Mutating a nanobody against a tetratricopeptide repeat protein

The surface covered by this nanobody was a largely helical patch, mixing charged and hydrophobic side chains, near the C-terminal end of the target sequence. That sequence came from a Streptosporangiaceae tetratricopeptide repeat protein and may represent a single domain.

Target: GAARRMTTGVHTSGRAPLYEATLTSRERLLDPDHPHILSTRNSLAVAYQAAGRTGEAIRLHEATLRRREQTLGAEHPDALASGHNLAAAYEVAGRLDEAIQLYESTLAKCERLFEPGHTLIRSVRSKLERILSGSQ

Starting nanobody: QVQLVESGGGLVQAGGSLRLSCVVSGSTDNLFFMGWYRQAPGKQRELVAAIFSSGNTLYVDSVKGRFTISKDNAKKTVYLQMNSLKPEDTADYFCNLASRGRVRQNVWGQGTQVTVSS

Backbone model:
């Protein structure tokens, strides 16, 4: 059988322990709101989602979004990216009402801040349109 | 109980305009979404435009710049202003309402026919 390649750009559940260890080390040295703490939590949430651990991913995305909004402001690009990631996690979990509400809120903020062709605007709009068309 | 009644459809020549109305009756708690959908013969129902409780709007690409969704809270009415109509806009148009709360609602109207002649 093929050995798994943990370092070749494939997101797997094997990466979650690395990010958990990194987070533990950083939490000893850094304030909970430090950008490196929040970035590591985001990376961990992505790893959990790739491993199918959707509930754990949602919990981390919710915490990261809350902290980024409190420290950077609700319209900061990092907070908007966290909103997009959380909405996507809600969608995968089948929590469509929560996904729609968050995608809509994120899109409105992005449209005030970015030019119309911005990749985040296009991504959020596409996802929202797909969900609303399928919610019949 | 919540009911939606659409009106304003009809026959119009290409390039013309129509305004659709959707009157909401009954109690709507925790409303977060109202939308217009359309269904052409032999096709699936598709989103046209949406208005959220925040006031934000969303349009599909095929109608952007030509259609405008708006609401009048005092009249409990949602409108779809349709300008520069094309034959491919011919369809039954349906109003939809979704709410969140103790009892989730997903309510549809009976539809209003729009026919655009070339």

All structures, and all verdicts on whether a mutation strengthened, weakened or maintained binding, came from computation rather than experiment. Residues are numbered sequentially along each chain, without an antibody numbering scheme. Each mutant was made from the baseline, meaning the best design up to that point.

The first mutation, S54I, replaced a CDR2 serine that hydrogen-bonded to the target's Glu104. The modelled interaction became much weaker, and the mutant could not be placed reliably on the target. Isoleucine has no hydroxyl, so it probably cost the hydrogen bond while putting nonpolar bulk beside a charge.

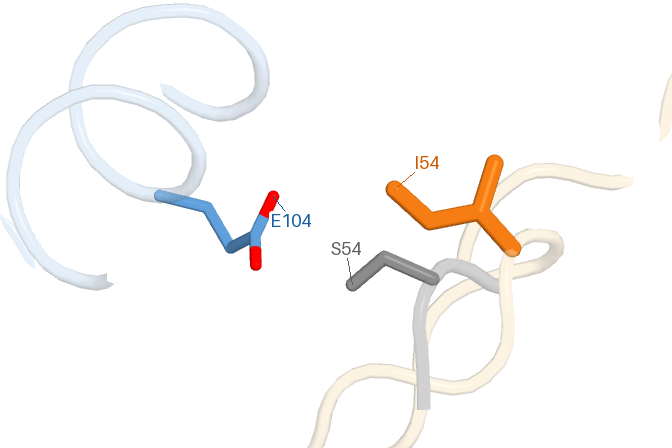
S54I beside target Glu104, with the old side chain in gray, the new one in orange and the target residue in blue. These views use one predicted model apiece and draw its polar contacts as dashes; only those that persist from model to model count as bonds in the text.

Y59K changed a CDR2 tyrosine that only grazed the target's Arg125 and Glu129. This strengthened the modelled interaction, and the mutant became the baseline. The backbone of Lys59 hydrogen-bonded to Arg125, while the binder's Phe32 gained packing against target Ile100 and Gln101, and its Phe52 against target Leu128. Since none of these contacts used the lysine side chain, the benefit may have come from a subtle resettling of the interface.

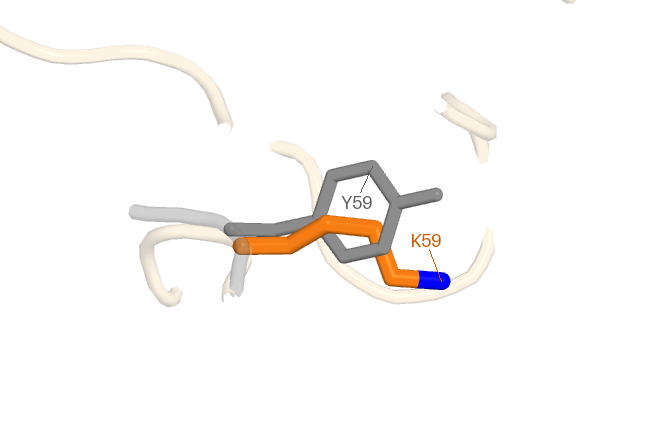
Y59K, with no target residue near enough to be drawn.

In F52L, the residue replaced was the CDR2 phenylalanine lying against target Glu104 and Leu128. A much weaker modelled interaction followed, with no dependable binding geometry. Leucine is also hydrophobic, which suggested that the ring's size or flat shape mattered.

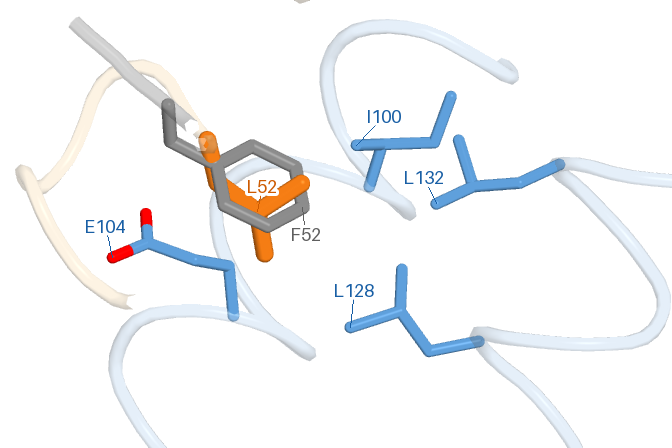
F52L laid onto the baseline pose, with target Ile100, Glu104, Leu128 and Leu132.

F32Y added a hydroxyl to a CDR1 ring that rested on target Asp97, Ile100 and Gln101. The modelled interaction got weaker. Tyr32 touched the same residues, so the contacts did not explain the loss, although partly burying a hydroxyl can carry a cost.

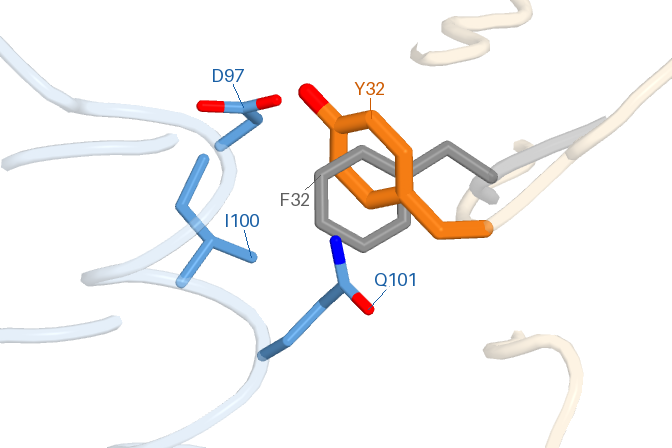
F32Y with target Asp97, Ile100 and Gln101.

F52N exchanged the ring that covered target Glu104 and Leu128 for a small polar amide. The modelled interaction weakened sharply, and no trustworthy pose emerged. Asparagine presumably could not replace the broad nonpolar face of phenylalanine.

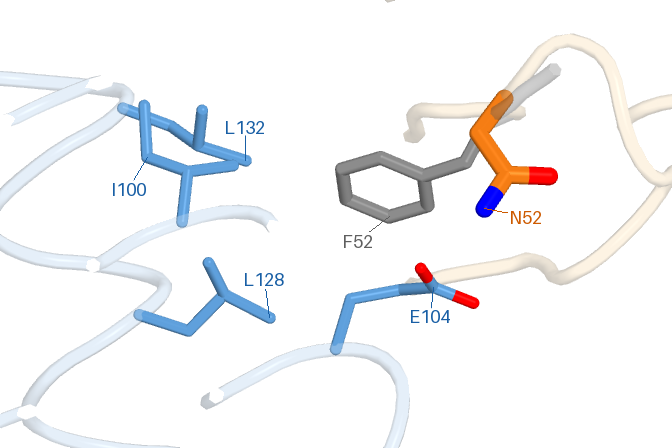
F52N superimposed on the baseline pose, with target Ile100, Glu104, Leu128 and Leu132.

R104Q removed the charge from a CDR3 arginine that packed against target Asp97, formed a salt bridge with it and hydrogen-bonded to target Ser135. The result was a far weaker modelled interaction. Gln104 of the binder found no consistent partner, and the nanobody shifted position. The long, positive side chain had probably helped to hold this baseline in place.

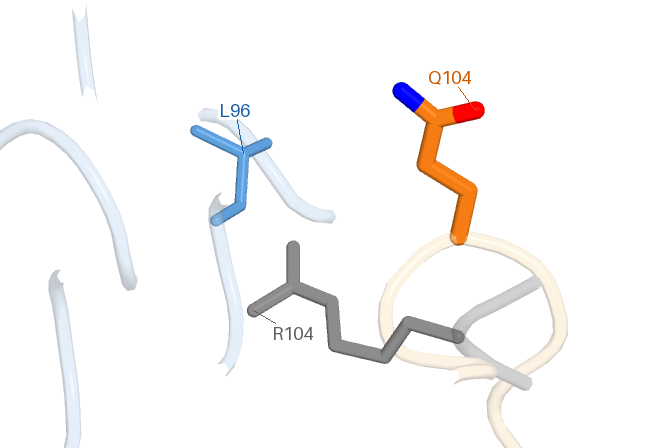
R104Q with target Leu96, the old binder laid onto the new pose.

F52V put a short, branched side chain where phenylalanine met target Glu104 and Leu128. The modelled interaction was much weaker, and the binder's placement became uncertain. With leucine, asparagine and valine all falling short, the likeliest reading was that this site needed a large, flat ring.

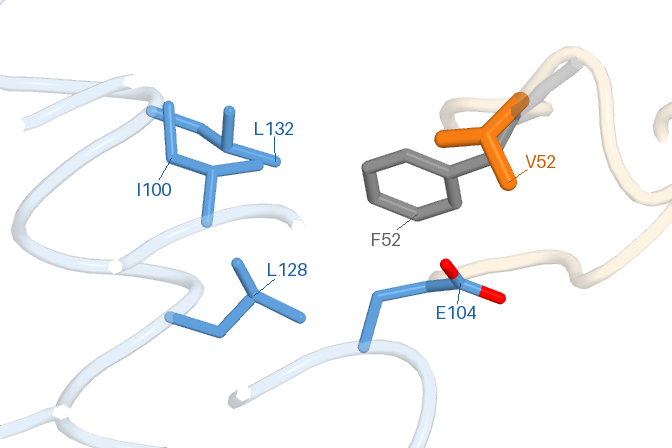
F52V overlaid on the baseline pose, with target Ile100, Glu104, Leu128 and Leu132.

L58F put an aromatic ring in place of a CDR2 leucine that touched target Arg125, Leu128 and Glu129. The modelled interaction grew stronger, and the mutation joined Y59K in the baseline. Phe58 kept those contacts and also reached target Leu107 and Leu132. Elsewhere, the binder's Phe52 gained contact with Leu132, and its Asp61 formed a salt bridge with Arg125. The larger side chain likely covered the target's cluster of leucines more completely.

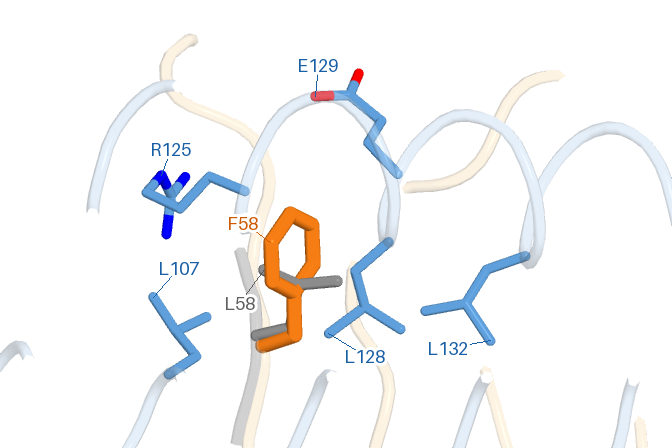
L58F with target Leu107, Arg125, Leu128, Glu129 and Leu132.

F32L substituted leucine for the CDR1 ring sitting on target Asp97, Ile100 and Gln101. A stronger modelled interaction resulted, and this mutation was also carried forward. Leu32 had the same neighbours, and the binder's Arg100 picked up packing against Asp97. Given the result with tyrosine, a smaller nonpolar side chain may simply have fitted this spot more comfortably.

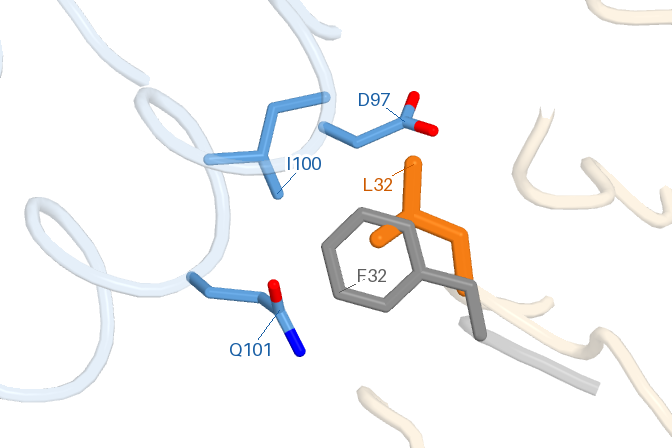
F32L with target Asp97, Ile100 and Gln101.

F58H introduced histidine where phenylalanine spanned target Leu107, Arg125, Leu128, Glu129 and Leu132. This weakened the modelled interaction. His58 touched only Glu129, to which it hydrogen-bonded. The binder's Tyr37 gained packing against Leu132, but its Lys59 lost the backbone bond to Arg125 and its Val60 lost contact with Glu129. A new polar bond apparently could not make up for uncovering the leucines.

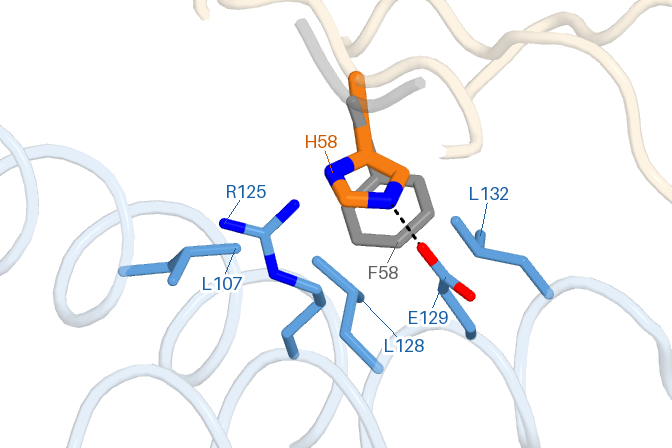
F58H with target Leu107, Arg125, Leu128, Glu129 and Leu132.

N56A trimmed a CDR2 asparagine that both lay against target Glu104 and hydrogen-bonded to it. The modelled interaction became far weaker. Ala56 still touched the glutamate but made no hydrogen bond, and the backbone of the binder's Gly101 lost its bond to target Asp97. Depriving the carboxylate of a donor was probably a major part of the cost.

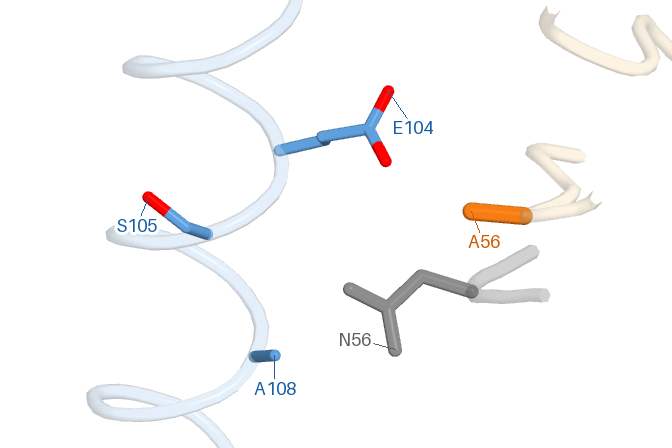
N56A with target Glu104, Ser105 and Ala108.

S54N swapped the serine bonded to target Glu104 for a larger polar residue. The modelled interaction came out weaker. Asn54 kept the hydrogen bond, so the contacts offered no explanation. Together with the heavier loss from isoleucine, this suggested that both small size and polarity counted here.

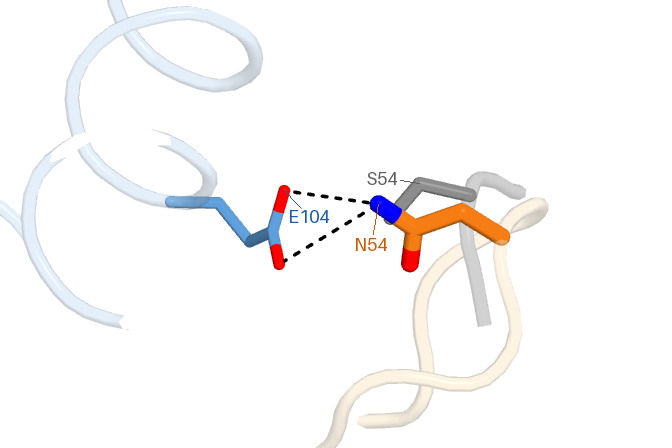
S54N with target Glu104.

N56S shortened the asparagine that touched and hydrogen-bonded to target Glu104. The modelled interaction weakened, though less than with alanine. Ser56 retained both kinds of contact, but the bond from binder Gly101 to target Asp97 again disappeared. A donor seemed to help, with asparagine's longer reach perhaps giving better spacing.

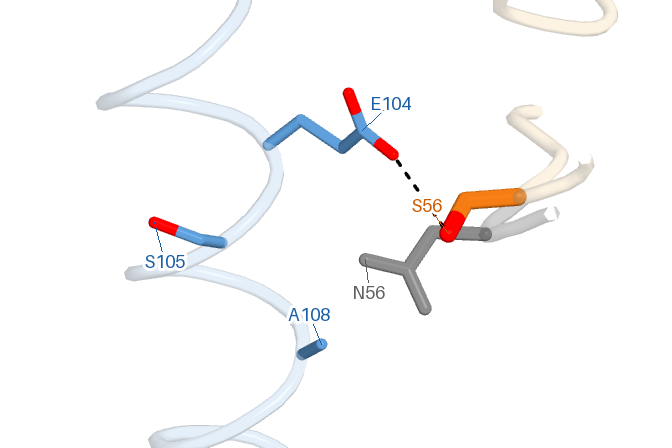
N56S with target Glu104, Ser105 and Ala108.

G101S added a side chain to the CDR3 glycine whose backbone hydrogen-bonded to target Asp97. The modelled interaction was essentially unchanged, and the baseline kept glycine. Ser101 only brushed Asp97, which implied that this backbone bond was dispensable and was unlikely, by itself, to explain the losses at position 56.

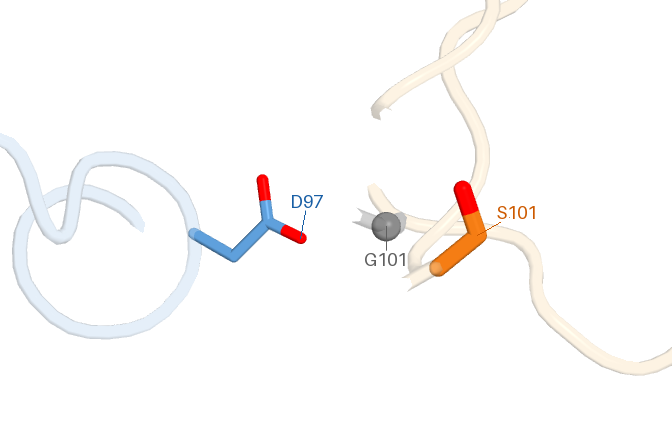
G101S with target Asp97.

F33H placed a more polar ring at a CDR1 position that contacted target Ile100 and Leu132. The modelled interaction held about steady, and the mutation was not adopted. His33 kept both contacts. Target Asp97 gained a salt bridge from the binder's Arg100 and packing from its Arg104, while binder Leu32 lost target Ile100 and Gln101, and binder Phe58 lost Leu132. These gains and losses may have cancelled out.

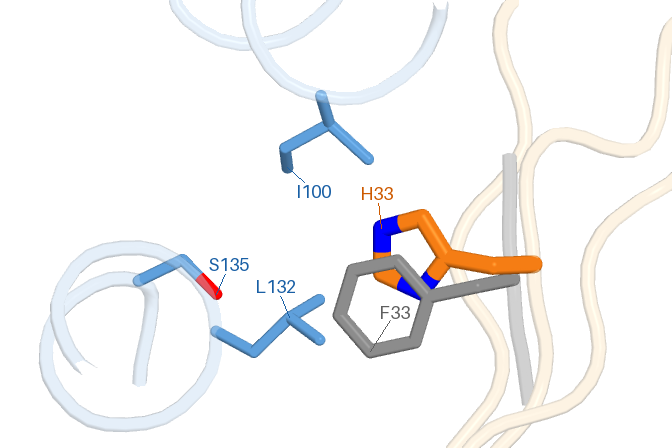
F33H with target Ile100, Leu132 and Ser135.

The best design overall combined F32L, L58F and Y59K. Its modelled interaction was far stronger than that of the starting nanobody, and its interface was predicted with confidence.

Final nanobody: QVQLVESGGGLVQAGGSLRLSCVVSGSTDNLLFMGWYRQAPGKQRELVAAIFSSGNTFKVDSVKGRFTISKDNAKKTVYLQMNSLKPEDTADYFCNLASRGRVRQNVWGQGTQVTVSS

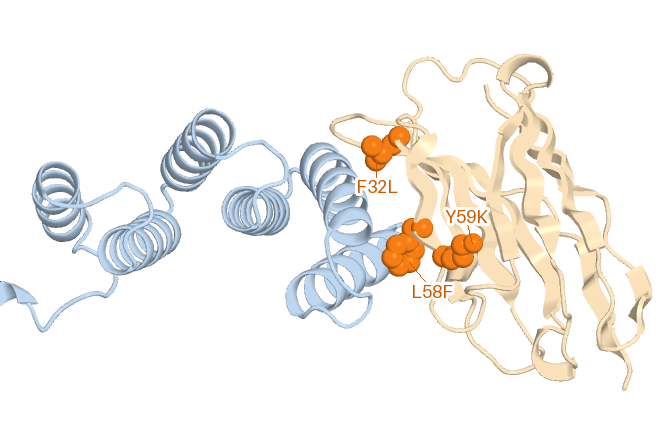
The final complex, with the target in pale blue, the binder in pale orange and the side chains changed by F32L, L58F and Y59K as orange spheres.

Against this target, the predictions favored an interface built around CDR2. Phenylalanines at binder positions 52 and 58 covered the hydrophobic area around target Leu128 and Leu132, while binder Ser54 and Asn56 supplied suitably sized hydrogen-bond donors to target Glu104. Around that core, the predictions preferred leucine at binder position 32, lysine at 59 and arginine at 104, although that arginine was tested only in an earlier baseline and was not among the final contacts. Histidine at 33 and serine at 101 were tolerated without benefit. The changes to avoid, by the same predictions, were smaller or more polar residues at 52 and 58, nonpolar or differently sized ones at 54 and 56, tyrosine at 32 and neutral glutamine at 104.